# Tuning a minibinder against a Hahella DUF4426 protein

The target is a DUF4426 domain-containing protein from Hahella, possibly just one domain of it, and the binder is an 88-residue, three-helix design. The structures and binding effects below may look plausible, but all are predictions rather than measurements.

Target: MKLFTTFFRSTFYSALVLLALTLVGRPALAEQKQVFGDYEIHYIALPTTILDPEVATRYELPRSKSTGFVNISVLKKQEDGSMRAVSAFIRGKVNNPVQQSRSLDFRRINEGDALYQIAQFWYSQGEVLTFQLEIQADPNQGPFSLRFHQELFPQ

Starting binder: DKELIKILIKMAKENLPIIQTLAKKKSNGDPSVSMDDVVKANYIAQDFLEVLEELVEEEGDEELKKIIEELIEKFKKLKKILQKLIFR

Backbone model:
Amino acid sequence: MKLFTTFFRSTFYSALVLLALTLVGRPALAEQKQVFGDYEIHYIALPTTILDPEVATRYELPRSKSTGFVNISVLKKQEDGSMRAVSAFIRGKVNNPVQQSRSLDFRRINEGDALYQIAQFWYSQGEVLTFQLEIQADPNQGPFSLRFHQELFPQ
Amino acid sequence: DKELIKILIKMAKENLPIIQTLAKKKSNGDPSVSMDDVVKANYIAQDFLEVLEELVEEEGDEELKKIIEELIEKFKKLKKILQKLIFR
């Protein structure tokens, strides 16, 4: 059986080499964001399996092939044209394709100049999830409504 | 078998600075680097790390072993940077 395991190792290394070549020279892709006047809402949803174990522990996002997290940053344009992270109240839900709805429980993370919010959710691999969020960032305006779709695959 | 290991080491050495440059550009706000690029770079760095950690356990040549160990440490540091970039 040693010849068999040697063959699988060689094939595995060859596949790794081919995958490593995909990164070079790729053009920029637009970041996921939506603009509301002077505010930009940046968002991304990812599987928890992308996180290293120590990172998952730090952010209280237990790794599982059945869980993802959503990261929301609320930025406000300053008079000098720069963007600054600001506090907001975020509520929302995530729906799977069969209309099952789950509320998102957002937690604030403050790391120096970075201020963002995360929420964990359950998903099944290959489902196109629909996120519906309300973001109250300005006391003089009603909440911003953000809706987006995301498909997740665990690593 | 020793030739395959040397090829993998060479590819790790060549790809490390490419991913480091990508991470630096993203850290500096360069719009040419997307979050999708960061996510892909994280998976590629993890794949290199897993292969290198397997090789270092099996390698008997002390000079190659030292080279692999140095690459492992560099990829670990790079992964920490990429993980931080996922949280903005």

Binder helix 2 lies across the target, with M35 on target I44, D36 on target L29, V39 on target L46, and N42 and Y43 on target I50. On helix 3, K79 forms a salt bridge with target D52, Q83 hydrogen-bonds to the backbone of target I50 and D52, and I86 makes a backbone hydrogen bond to target N71. Binder F87 sits among target L51, V55, Y59, L61, F69, Y116 and I118.

Mutations are always in the binder, and each variant is built on and compared with the best design so far, the parent.

## 1. K26R, M35Q, D37E, K40R

The K26R/M35Q/D37E/K40R variant outperforms the parent in predicted binding. Binder Q35 rests on target I44 as methionine did, positions 26 and 37 still lack steady contacts, and R40 approaches target R26, a like charge. As the pose shifts, the backbone bond to target N71 passes from binder I86 to F87, and binder D36 loosens from target L29. None of this clearly explains the gain, but all four mutations carry forward.

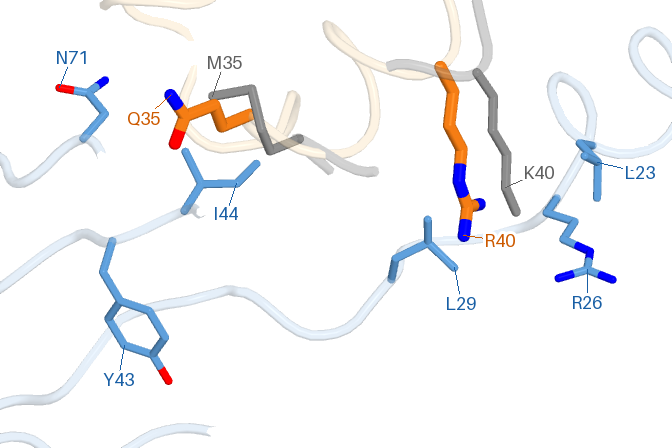
M35Q and K40R near target R26, L29 and I44, with old side chains gray, new ones orange and target residues blue. Each close-up shows one of several predicted models, with close polar atoms joined by dashes; the text goes by what most predictions agree on, which may be fewer bonds.

## 2. Y43I, Q83H, F87Y

With Y43I, Q83H and F87Y, the binder is expected to bind far more weakly than the parent. The variant finds no reliable pose, so its contacts can't be read. In the parent, Y43 and Q83 engage target I50 while F87 occupies a hydrophobic pocket. Burying a new hydroxyl there could be costly, though any of the three changes could be responsible.

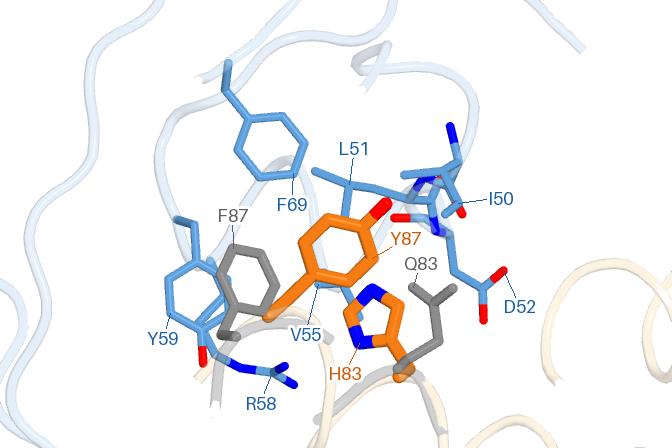
F87Y and Q83H laid onto the parent's pose, near target I50, D52, Y59 and F69.

## 3. D36Q, N42D, V51A

Combining D36Q, N42D and V51A is predicted to strengthen binding. Binder D36 only grazed target L29, whereas the longer, neutral glutamine packs against target L29 and Q32. Nearby, binder S34 gains a hydrogen bond to the target L29 backbone and settles against target A30 and E31. Position 42 still brushes target I50, and 51 makes no steady contact. A better fit to this target loop may explain the gain, though no mutation is isolated. This becomes the parent.

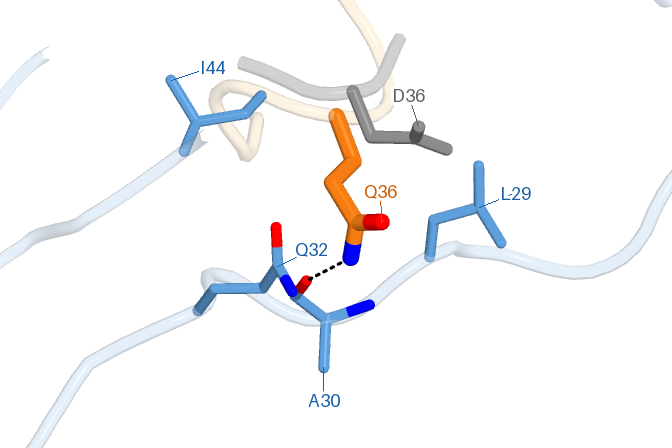
D36Q beside target L29, A30 and Q32.

## 4. F87L

The model says F87L greatly weakens the interface. Leucine keeps target Y59, F69 and Y116 and the backbone bond to target N71, but loses target L51, V55, L61 and I118. The pose shifts, costing binder S34 its backbone bond and binder R26 a salt bridge with target E31. Since this is a single mutation, it suggests that the pocket needs a broad aromatic ring and that greasiness alone is insufficient.

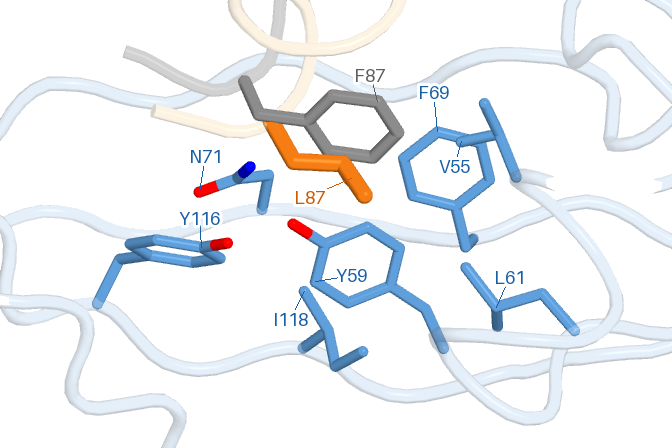
F87L among target V55, Y59, L61, F69, Y116 and I118.

## 5. F75Y

The F75Y variant beats the parent in modelled binding. Neither ring at this helix 3 position steadily touches the target. Elsewhere, binder I7, F48 and A51 gain packing on target L18, L21 and F4, respectively. The effect looks indirect, perhaps through how the binder's helices sit together. Y75 carries forward.

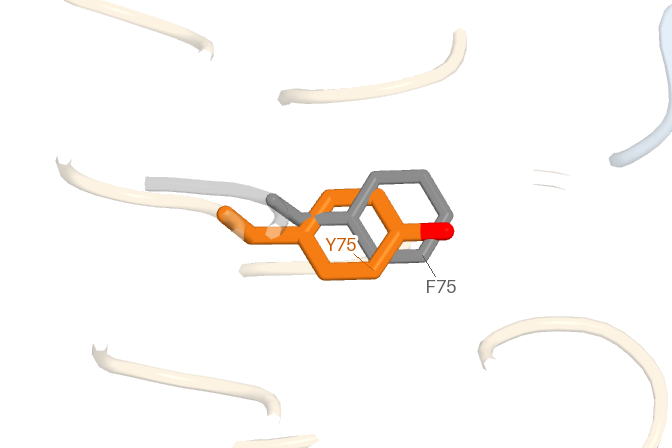
F75Y, with no target residue close enough to draw.

## 6. M11A, I44V, D47A, R88Q

Given M11A, I44V, D47A and R88Q, the binder is predicted to bind much more weakly. Binder M11 covered target L18 and L21, and alanine holds neither. In a shifted pose, binder position 44 trades target L23 for A20, and 47 trades target L21 for L16, while Q88 stays on target A114. Trimming several side chains together probably removes the support for this leucine-rich stretch.

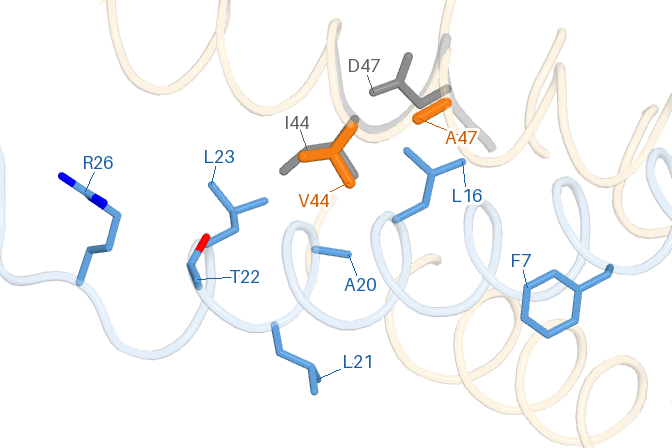
I44V and D47A near target L16, A20, L21 and L23.

## 7. L4Q, E37D, Q83E, F87L

L4Q, E37D, Q83E and F87L together are predicted to weaken binding sharply. Binder L4 packed on target F8, but glutamine merely skims target F7. The shorter D37 loses glutamate's hydrogen bond to the target L29 backbone. Binder E83 stays by target D52, a like charge, but lets go of target I50, L51 and V55, and L87 misses target L61 and F69. The pose moves. F87L already hurts alone, so the other mutations can't be judged here.

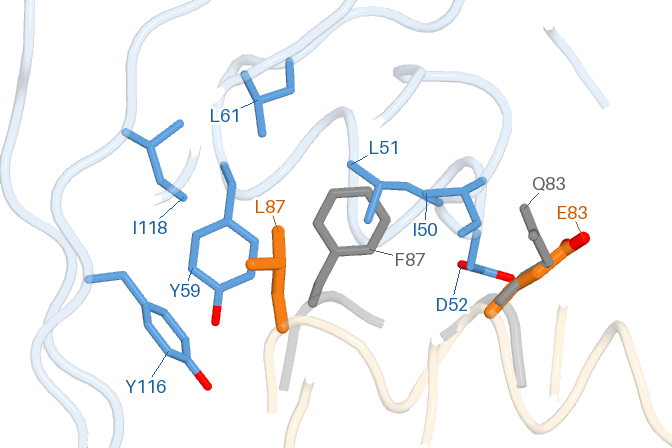
F87L and Q83E near target D52, Y59 and Y116, with the parent laid onto the new pose.

## 8. S34F, Q36H, A51D

According to the model, S34F, Q36H and A51D leave the interface far weaker. Binder S34 and Q36 hydrogen-bonded to the backbone of target L29 and A30. Both bonds vanish as the pose shifts, with F34 on target H42 and H36 on target Q32 and I44. Binder position 51 swaps packing on target F4 for a hydrogen bond to target S10. The rings seem poorly suited to gripping exposed loop backbone, though D51 may contribute.

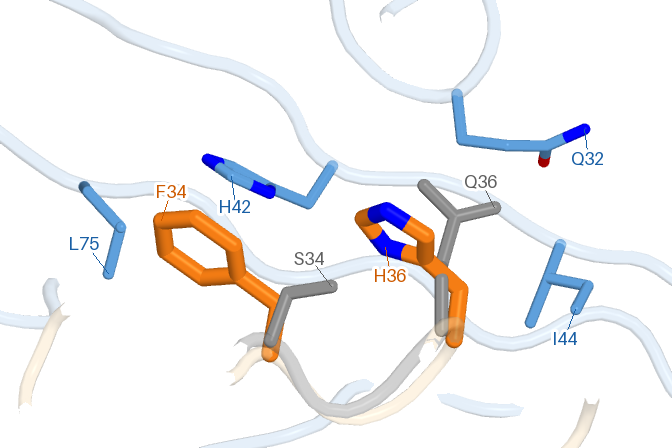
Q36H and S34F near target Q32, H42 and I44, with the parent laid onto the new pose.

## 9. L22F, I44W, A51S

The L22F/I44W/A51S variant falls far short of the parent in computed binding. Binder position 22 stays marginal, and S51 loses target F4. Binder I44 sat on target L23, but tryptophan lands on target L18, while binder M11 loses target L18 and L21 in the shifted pose. The large ring may displace a stretch that isoleucine accommodates.

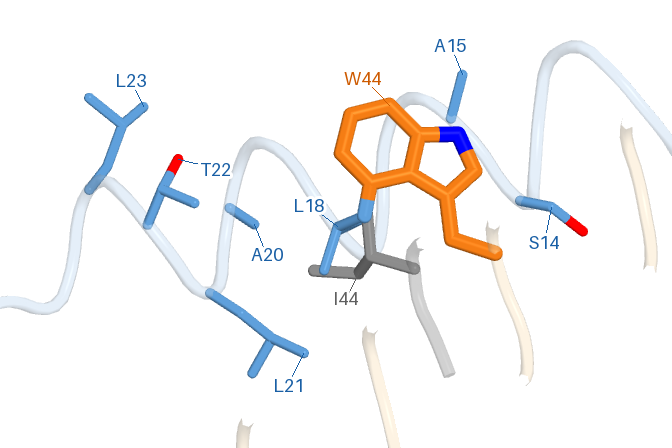
I44W near target L18, L21 and L23.

## 10. L4I, I18L, I86V, R88F

With L4I, I18L, I86V and R88F, the binder is expected to bind about as strongly as the parent. Binder position 4 moves from target F8 to Y13, while 18 and 86 loosen on target L23 and I50, respectively. Binder F88 keeps target A114 and adds Y116, and binder L8 gains target L18. Small gains and losses plausibly cancel, and the parent stays.

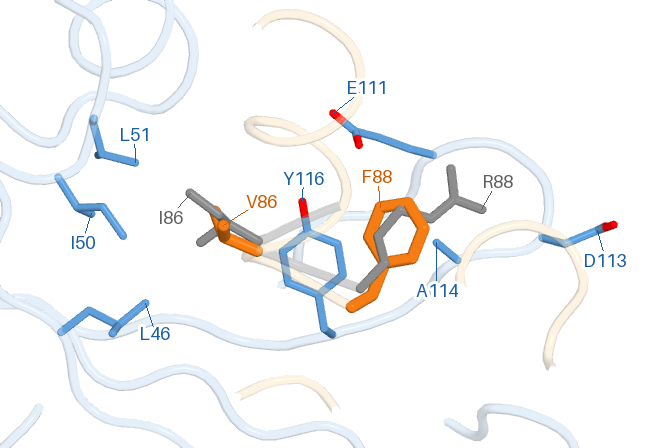
R88F and I86V near target I50, A114 and Y116.

## 11. Q36D, E37D, R40K

Introducing Q36D, E37D and R40K is predicted to reduce binding substantially. In the parent, binder Q36, E37 and R40 all pack on target L29 and hydrogen-bond to the backbone of target A30, L29 and P27, respectively. That network disappears as the pose shifts. Binder D37 finds a salt bridge with target R26, but K40 sits near that same positive charge and D36 has no steady partner. Reach and hydrogen-bond geometry apparently matter here even when charge is conserved.

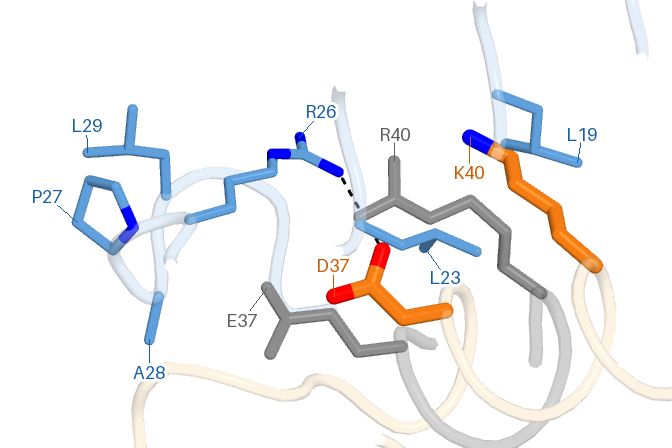
R40K and E37D beside target R26, P27 and L29.

## 12. E50Q, L55P, K79R

The model says E50Q, L55P and K79R severely weaken the interface. Binder Q50 loses a faint contact with target K2, and R79 only grazes target D52, where lysine made a salt bridge. Binder position 55 has no steady contact either way, but proline could distort helix 2. That might explain why the pose shifts and binder M11 leaves target L18 and L21.

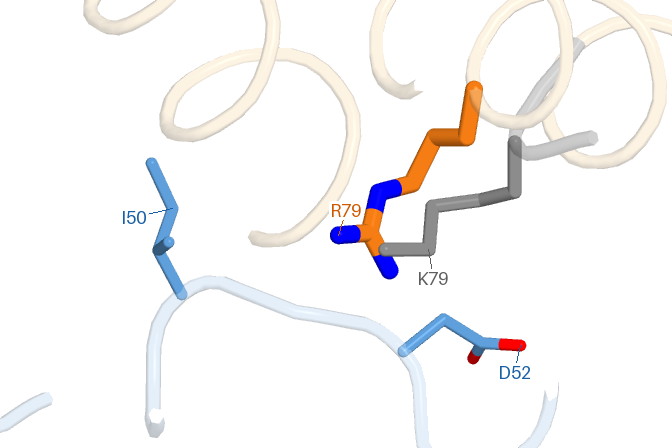
K79R near target I50 and D52.

## 13. E50F

The E50F variant underperforms the parent in predicted binding. Binder E50 just reached the oppositely charged target K2, and phenylalanine finds no steady partner. Binder I7, D47 and A51 also lose target L18, L21 and F4, respectively. Glutamate may help position this end of the target, although so faint a contact is a thin explanation.

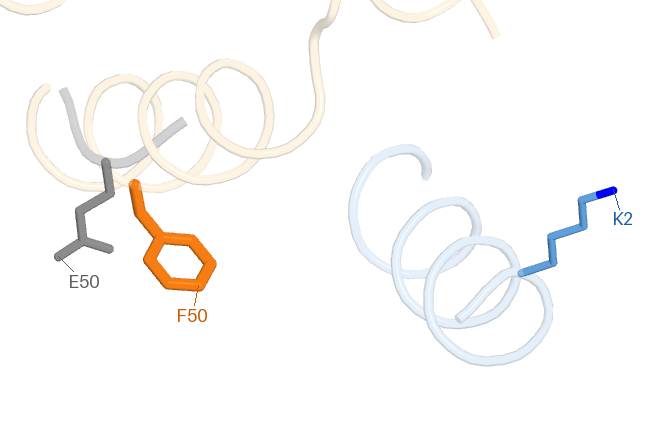
E50F near target K2.

## 14. S34D, E37I, E50D, Q83E

Carrying S34D, E37I, E50D and Q83E, the binder is modelled to bind far more weakly. Binder positions 34 and 37 both lose their bonds to the target L29 backbone, with D34 brushing target H42 and I37 resting on target R26. Binder D50 no longer reaches target K2. Binder E83 lies against acidic target D52 and gives up target L51 and V55. The pose shifts, and both the lost bonds and charge repulsion are plausible causes.

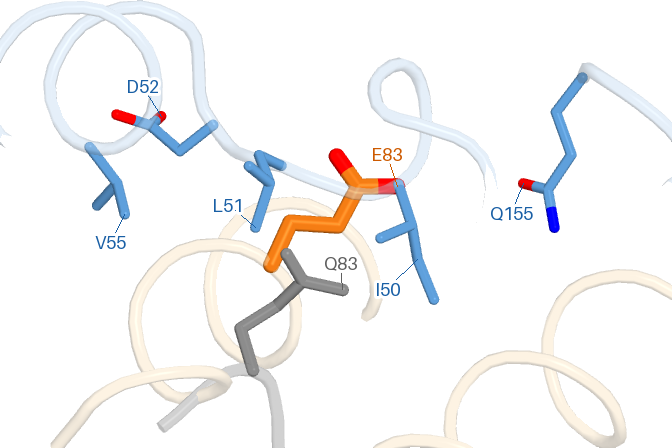
Q83E beside target I50, L51, D52 and V55.

## 15. I7A, Y43R, K77E

The combination of I7A, Y43R and K77E is predicted to improve binding. Binder A7 barely reaches target L18, but neighboring L8 takes over that packing. Binder R43 lies on target I50 and Q155 as tyrosine did, position 77 remains without steady contact, and binder I86 loses target I50. The contacts offer no clear reason for the gain. This is the new parent.

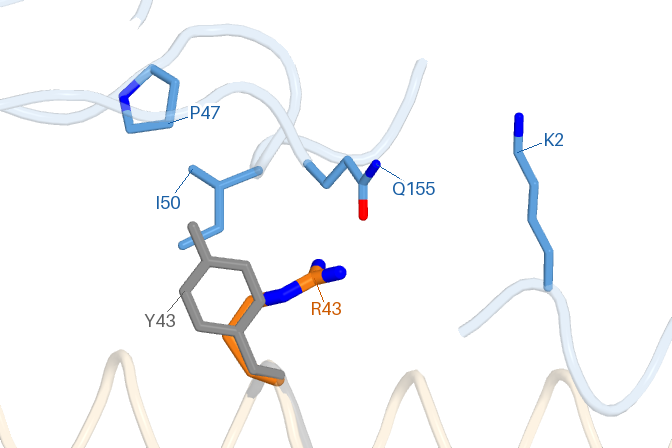
Y43R beside target I50 and Q155.

## 16. I19F, R43F, A51V, Q83L

In the model, I19F, R43F, A51V and Q83L weaken the interface greatly. Binder F19 loses isoleucine's contact with target L23, while F43 adds target P47 and V51 picks up target T11. Binder L83 still packs on target I50 and L51, but its side chain cannot hydrogen-bond, and glutamine's bonds to the target I50 and D52 backbone are gone. The pose shifts, and the new packing apparently fails to compensate.

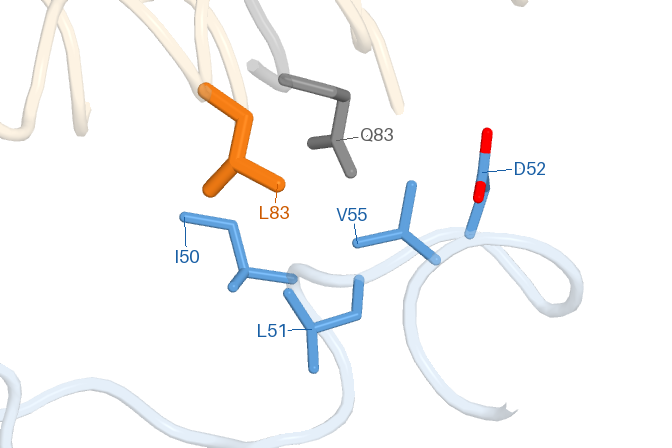
Q83L near target I50, L51 and D52.

## 17. N15R, E37A, D42M, R88Q

The N15R/E37A/D42M/R88Q variant trails the parent by a wide margin in predicted binding. Binder N15 hydrogen-bonded to target T22 and the L23 backbone, whereas arginine only brushes target L21 and V24. Binder A37 loses target L29, and Q88 loses arginine's salt bridge with target E111. In the shifted pose, M42 packs better on target I50, but probably not enough to offset those polar losses.

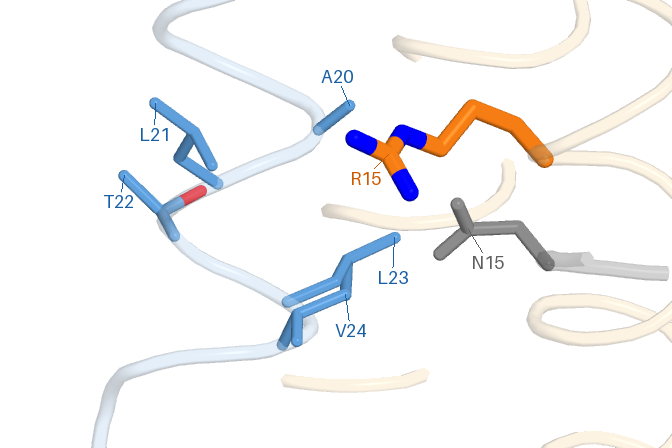
N15R near target L21, T22, L23 and V24.

## What the target wants

The best design is variant 15, predicted to bind far better than the start, with a confidently modelled interface. It carries I7A, K26R, M35Q, D36Q, D37E, K40R, N42D, Y43R, V51A, F75Y and K77E.

Final binder: DKELIKALIKMAKENLPIIQTLAKKRSNGDPSVSQQEVVRADRIAQDFLEALEELVEEEGDEELKKIIEELIEKYKELKKILQKLIFR

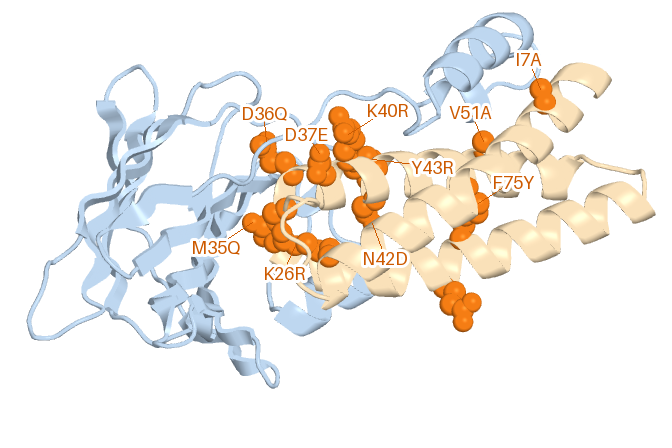
The final complex, with the target pale blue, the binder pale orange and side chains that differ from the start as orange spheres.

The predictions favor phenylalanine at binder position 87, filling the pocket around target Y59, F69 and Y116. Beside it, they favor neutral, hydrogen-bonding Q83 against the target backbone, with K79 and R88 pairing with target D52 and E111.

Along the target loop from P27 to Q32, they favor small, polar binder S34 and the long polar side chains Q36, E37 and R40, all bonding to backbone. Target L18, L21 and L23 are best covered by binder L8, M11, I18, I19, I44 and F48, with binder N15 supplying hydrogen bonds. Binder Y75 helps without a steady contact of its own.

The clearest things to avoid in the binder are leucine at 87 and phenylalanine at 50, each tested alone. More tentatively, since the mutations came in groups, the predictions disfavor shortening 36, 37 and 40, bulky rings at 34 or 44, replacing Q83, and proline in helix 2.